The target is a DUF2993 domain-containing protein from Sphingomonas.

Target sequence: MEGCVLRIVEASWVPWASVTFSGARHRLTLELDESIVAKAWLVALPELELPISGHLVADLQVTMVETADGVVCAGIEALTVEEC

Starting minibinder sequence: SRALYRFLLSLLEGKDPESALATMSNILRAYAAAMGISPEVAEREVKRFQRMMRRLYRVLQRRFGDPEEVLEAFKGELVFTAIELMEEFRRAQ

Predicted complex (target, then binder):
Amino acid sequence: MEGCVLRIVEASWVPWASVTFSGARHRLTLELDESIVAKAWLVALPELELPISGHLVADLQVTMVETADGVVCAGIEALTVEEC
Amino acid sequence: SRALYRFLLSLLEGKDPESALATMSNILRAYAAAMGISPEVAEREVKRFQRMMRRLYRVLQRRFGDPEEVLEAFKGELVFTAIELMEEFRRAQ
């Protein structure tokens, strides 16, 4: 089931800060083999708790999903904050 | 926007974390409606806002030992984030 190939095609980030937090806004482009599991995972992704040492993924949005030739291409925007 | 920040923060005086979140959520719904955003889109964005705020609250609780410091920091984050979302609503038009 988890044997799907996932590729990060593009990734960038910019610094971000709020009143008490500092972190980054990330923009990612992913490619996955098309499957019901992959699409369900993308739908659930904003609600998942994503453990990253020392950081919280405070917000995550899937901004684009396109399927062609058995590949799902997804745009992701995420906000991470430092937990210290 | 400093005036807007302080005005919105004043609306949260005396509220506990859950009440403050609910108050700001309702302000966001009203603002979205004023900007012509559909109720469906507005509610999706408010749920995103609430999810983010709950995540940040847990970090604040670990960062500060004093419940009053946690609450004041949380209210600041609520208003900061709400203003950013209001800007997103404006730009969506």

All structures and outcomes below are predictions from a model, and none has been checked by experiment.

The first step, p.Gly76Glu/p.Glu77Asp, alters helix 4 of the binder. Gly76 grazes target Val19, while Glu77 hydrogen-bonds to the target loop at Ser18, Val19 and Thr20 and rests against Val19 and Phe21. The variant is a poorer predicted binder, and the starting sequence remains the working design. Glu76 leans on Val19, and Asp77 keeps the hydrogen bonds while shifting its packing from Val19 to Thr20. The shorter acid may fit less comfortably, or a second negative charge nearby may be unfavorable.

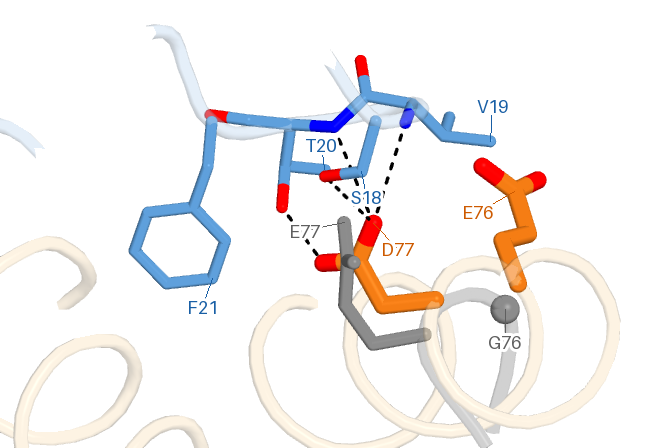
Edits p.Gly76Glu/p.Glu77Asp beside target Ser18 to Phe21, with old side chains gray, new ones orange and target residues blue. Only one of the repeated predictions is pictured each time, with dashes for its possible hydrogen bonds; the description keeps to bonds found in a majority of the models.

In helix 3, p.Arg51Val/p.Met52Phe replaces an arginine that contacts target Pro46 and Glu47, hydrogen-bonding to the Pro46 backbone, and a methionine lying on target Ala58, Asp59 and Leu79. The pair is predicted to be severely damaging. The model cannot place the binder reliably, so the new contacts are unknown. Valine cannot supply the side-chain hydrogen bond, and a rigid ring may fit the strand surface less well than flexible methionine.

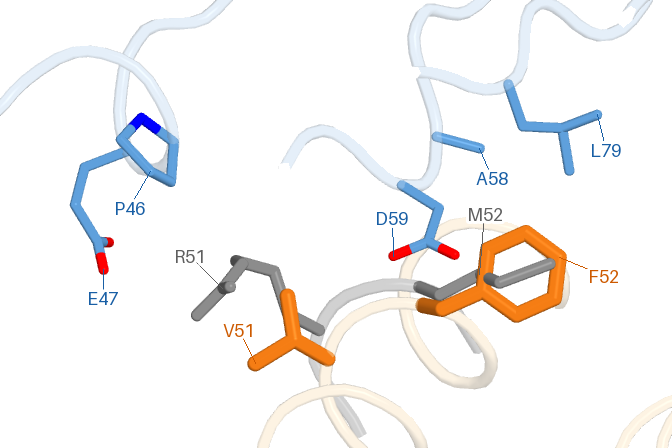
Edits p.Arg51Val/p.Met52Phe near target Pro46, Glu47, Ala58, Asp59 and Leu79.

Step 3, p.Arg51Ser/p.Arg55Val, changes binder Arg51 again, together with Arg55. The latter hydrogen-bonds to the target backbone at Pro46, Leu48 and Ala58, forms a salt bridge with Glu49, and lies against Leu56 and Ala58. This variant greatly underperforms in silico and has no dependable binding mode. Two short, neutral residues probably cannot replace the arginines' reach and charge.

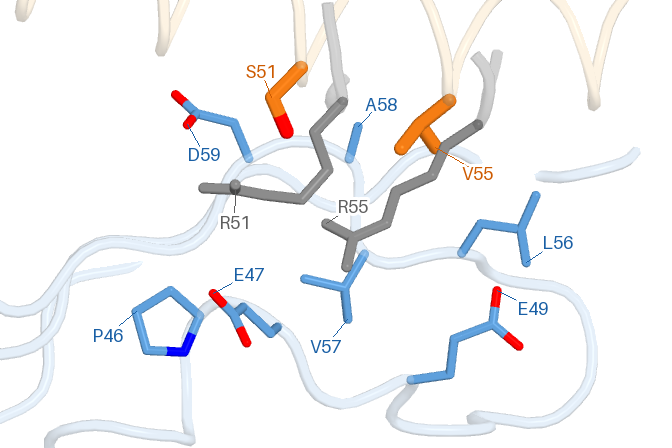
Edits p.Arg51Ser/p.Arg55Val near target Pro46, Glu47, Glu49 and Leu56 to Asp59.

Step 4 is p.Met35Leu/p.Thr81Asn, in binder helices 2 and 4, where neither original residue contacts the target consistently. The result is a better predicted binder and becomes the working design. Leu35 still has no regular target contact, and Asn81 brushes target Trp16. Binder Phe80 now also meets Trp16, while Glu77 loses its packing against target Val19. Helix 4 may sit more favorably, although the gain cannot be assigned to either edit.

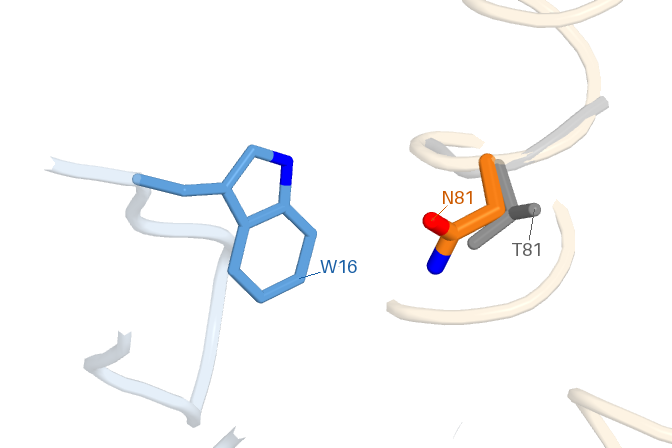
Edit p.Thr81Asn beside target Trp16.

Next, p.Arg63Met/p.Glu77Trp changes two binder residues that both touch target Phe21. Arg63, in helix 3, also hydrogen-bonds to the backbone of target Thr20 and Glu82, and Glu77 bonds to Ser18, Val19 and Thr20. The variant is far less likely to bind, by the model, and its placement is uncertain. The larger hydrophobic surface apparently does not make up for the polar groups removed.

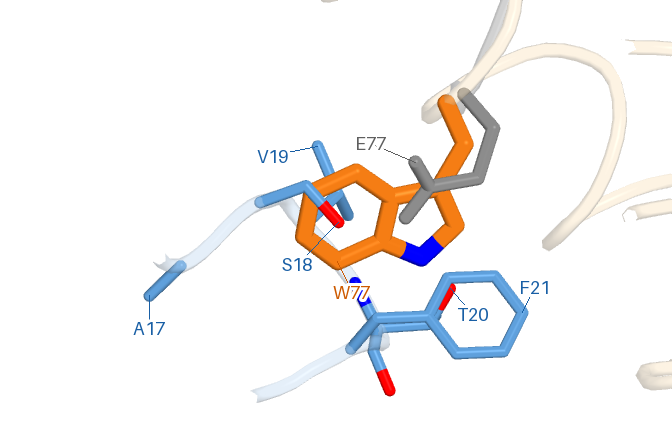
Edit p.Glu77Trp, overlaid on the working design's pose, near target Ala17 to Phe21.

Step 6, p.Arg63Trp/p.Glu77Ser, replaces the same two hydrogen-bonding partners of the target's Thr20 loop. Binding is predicted to be much weaker, with no reliable arrangement of the complex. Serine is polar but probably too short to substitute for glutamate, and tryptophan offers only one of the donor groups that arginine has in abundance.

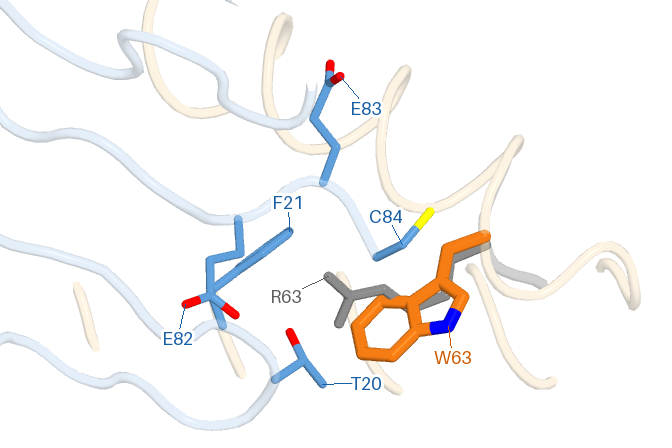
Edit p.Arg63Trp, overlaid on the working design's pose, near target Thr20, Phe21 and Glu82 to Cys84.

In step 7, p.Met52Ser/p.Leu60Arg alters two nonpolar residues of binder helix 3. Met52 covers target Ala58, Asp59 and Leu79, and Leu60 meets target Phe21. The design is a much poorer predicted binder, and the model settles on no clear pose. A likely cause is the loss of hydrophobic contact at one or both sites.

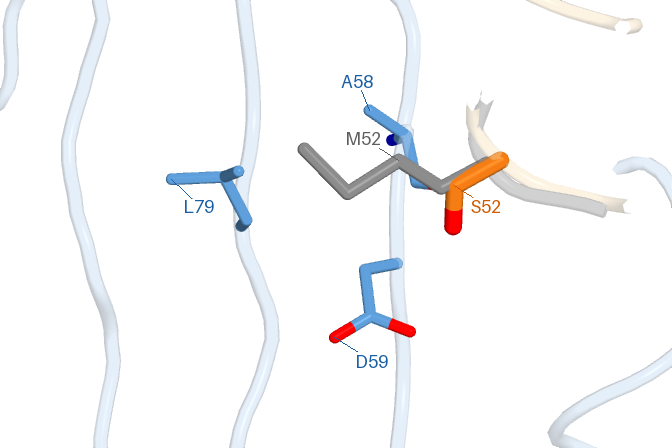
Edit p.Met52Ser, overlaid on the working design's pose, near target Ala58, Asp59 and Leu79.

With p.Met52Arg/p.Glu77Val, the binder exchanges both the methionine over target Ala58 and Leu79 and the glutamate bonded to the Ser18 loop. The model predicts severe damage and leaves the interface unresolved. The edits plausibly put a charge on a partly nonpolar patch while leaving the loop's polar groups without a partner.

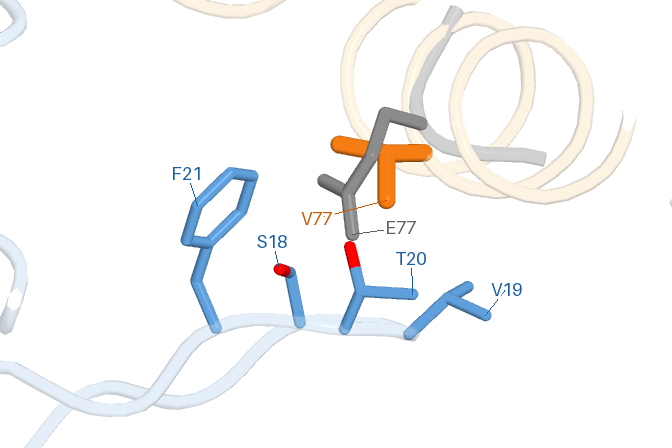
Edit p.Glu77Val, overlaid on the working design's pose, near target Ser18 to Phe21.

Step 9 combines p.Arg51Val/p.Glu77His, replacing the binder residues that hydrogen-bond to target Pro46 and to Ser18 through Thr20. It underperforms by a wide margin in silico, without a trustworthy pose. Histidine can form hydrogen bonds but may not mimic a carboxylate. Since Val51 also appears in step 2, it could equally be responsible.

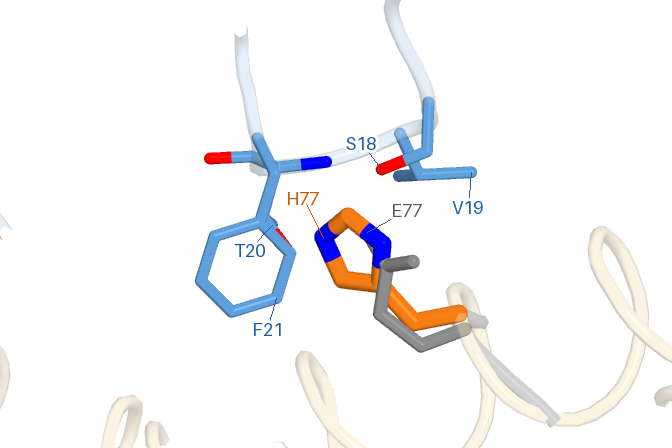
Edit p.Glu77His, overlaid on the working design's pose, near target Ser18 to Phe21.

Step 10, p.Gly76Leu/p.Glu77Val, returns to the binder glycine that skims target Val19 and the adjacent loop-binding glutamate. The variant is predicted to bind far more weakly, and its position on the target is undetermined. Neither new side chain can hydrogen-bond, which may explain why the decline exceeds that in step 1, where position 77 stays acidic.

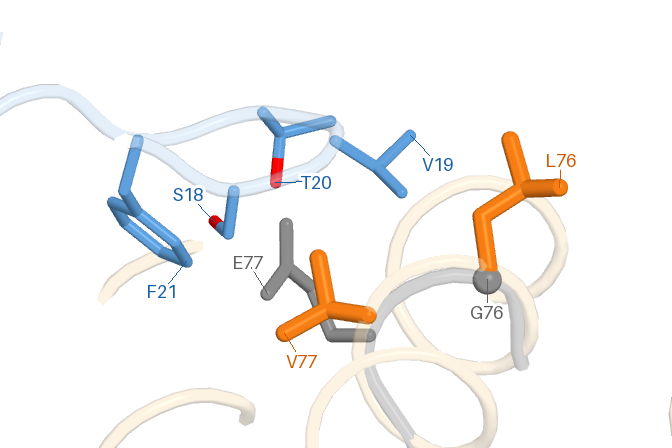
Edits p.Gly76Leu/p.Glu77Val, overlaid on the working design's pose, near target Ser18 to Phe21.

The edits p.Arg48Leu/p.Arg58Ala fall in binder helix 3. Arg48 forms a salt bridge with target Asp59 and lies against it and Gln61, while Arg58 pairs with target Glu49. By the model, binding becomes much less likely, and no credible complex emerges. Both charge pairs are necessarily lost, suggesting that matching the target's acidic residues matters.

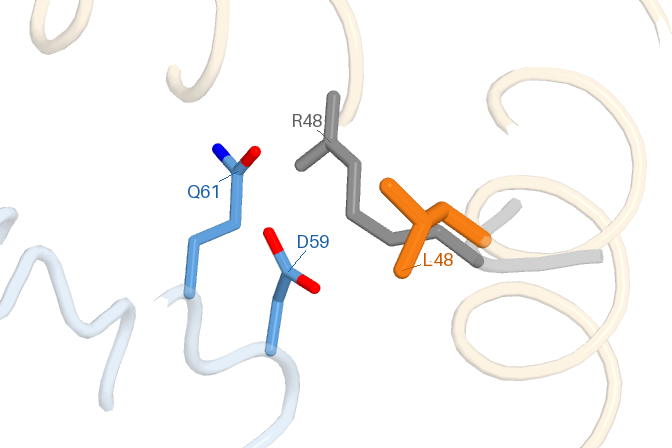
Edit p.Arg48Leu, overlaid on the working design's pose, near target Asp59 and Gln61.

Step 12 is p.Arg55His/p.Glu77Phe. In the working design, binder Arg55 bonds to the backbone of target Pro46, Glu47, Leu48 and Ala58 and pairs with Glu49, while Glu77 holds the Ser18 loop. The combination is predicted to be highly damaging and cannot be positioned with confidence. Histidine is shorter than arginine and mostly uncharged, and phenylalanine has no polar side-chain group, so both networks are probably disrupted.

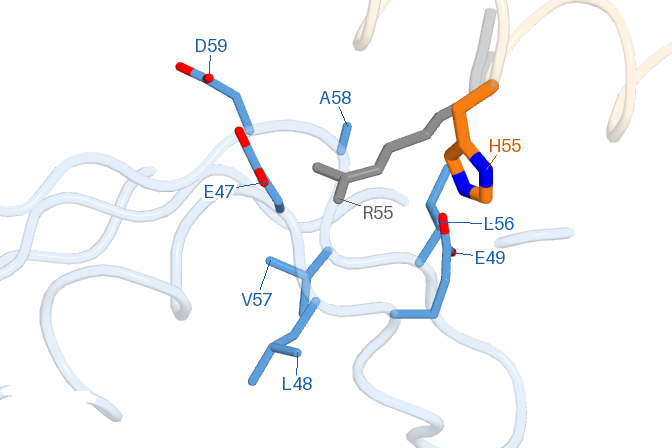
Edit p.Arg55His, overlaid on the working design's pose, near target Glu47 to Glu49 and Leu56 to Asp59.

In step 13, p.Glu45Gln/p.Phe74Leu changes a helix 3 glutamate in marginal contact with target Gln61 and a helix 4 phenylalanine with no persistent target contact. The variant outperforms the working design in silico and replaces it. Gln45 still only grazes Gln61, and Leu74 gains no regular partner, so the contacts do not explain the result. Removing a negative charge near an acidic surface could help, as could altered packing within the binder.

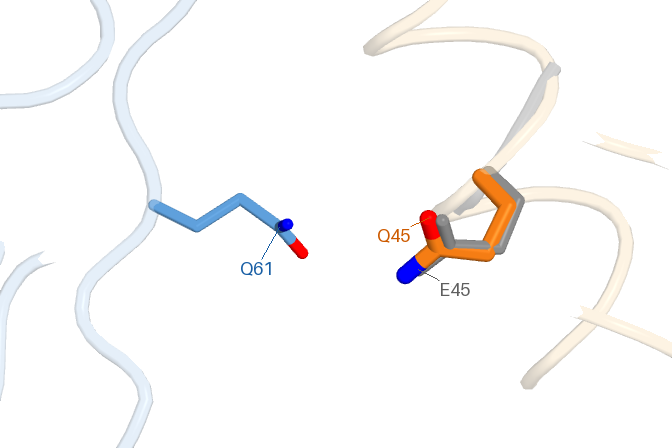
Edit p.Glu45Gln beside target Gln61.

Step 14, p.Glu77Lys/p.Glu84Leu, replaces two acids in binder helix 4. Glu77 bonds to target Ser18 through Thr20, and Glu84 now hydrogen-bonds to target Trp16 as well as forming a salt bridge with Arg25. The outcome is a far poorer predicted binder with an uncertain pose. Lysine cannot accept hydrogen bonds through its side chain, and leucine cannot pair with arginine, so either loss may contribute.

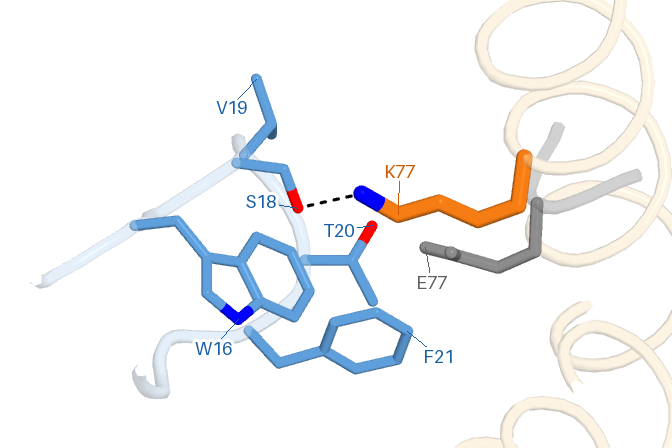
Edits at step 14 include p.Glu77Lys, shown near target Trp16 and Ser18 to Phe21.

The pair p.Glu77Ala/p.Phe80Tyr changes the binder's loop-binding glutamate and a phenylalanine resting on target Trp16, Ser18 and Val19. Predicted binding is much weaker, and the model finds no convincing placement. Losing the carboxylate is the likelier cause given the earlier steps, although the added hydroxyl could also crowd the loop.

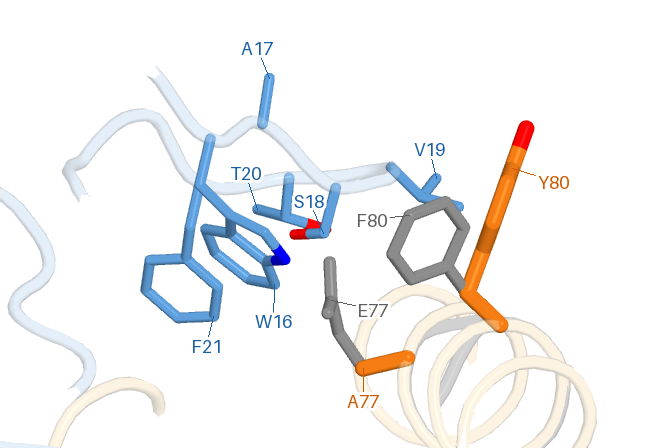
Edits p.Glu77Ala/p.Phe80Tyr, overlaid on the working design's pose, near target Trp16 to Phe21.

Step 16 is p.Leu60Arg/p.Glu84Ala. Binder Leu60 now lies against target Thr20 and Phe21, and Glu84 engages target Trp16 and Arg25. The variant underperforms heavily in silico and is not kept. Arg60 retains the packing and adds a hydrogen bond to the Thr20 backbone, but binder Arg63 loses its contacts with target Thr20, Phe21 and Glu82. Ala84 has no consistent partner. The new arginine seems to displace its neighbor, and this or the missing salt bridge may outweigh the added bond.

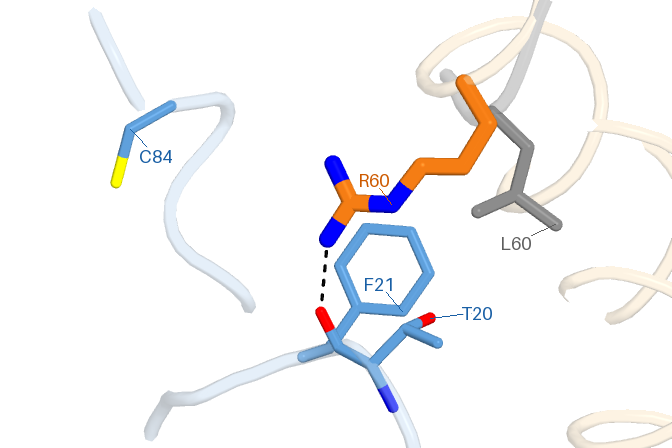
Edit p.Leu60Arg near target Thr20, Phe21 and Cys84.

The best design overall comes from step 13 and carries p.Met35Leu/p.Glu45Gln/p.Phe74Leu/p.Thr81Asn. It is a far better predicted binder than the starting design, with a confidently modelled interface.

Final sequence: SRALYRFLLSLLEGKDPESALATMSNILRAYAAALGISPEVAERQVKRFQRMMRRLYRVLQRRFGDPEEVLEALKGELVFNAIELMEEFRRAQ

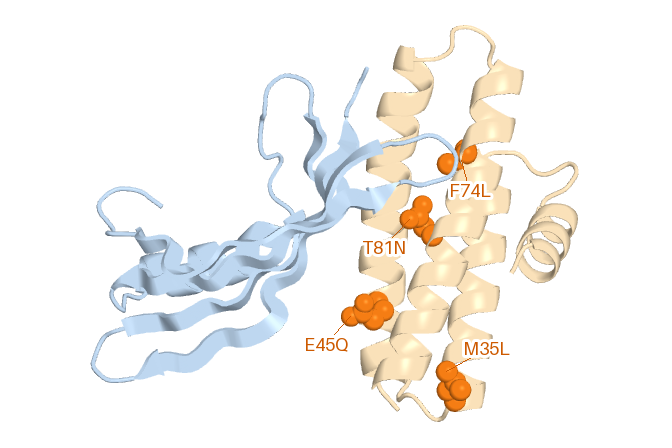
The final complex, with the target pale blue, the binder pale orange and side chains that differ from the start as orange spheres.

For this target, the predictions favor long, positively charged side chains along binder helix 3. Arg48, Arg55, Arg58 and Arg62 form salt bridges with target Asp59, Glu49 (both Arg55 and Arg58) and Glu83, while Arg51, Arg55 and Arg63 hydrogen-bond to the target backbone. Between them, nonpolar residues are favored: Met52 over target Ala58 and Leu79, and Leu56, Val59 and Leu60 around target Phe21. On helix 4, the model favors glutamate at 77 for the target's Ser18 to Thr20 loop, phenylalanine at 80 against Trp16 and Val19, and glutamate at 84 opposite Arg25. Binder Tyr5, from helix 1, also contacts target Val19.

The predictions argue against shortening or neutralizing the interface arginines, putting charge into the nonpolar contacts, or removing the acid at 77. Because every step pairs two edits, these preferences are inferred rather than isolated, and binder positions 5, 56, 59 and 62 are never varied. Both predicted gains come from modest edits at positions with little or no target contact, with the main interface residues left in place.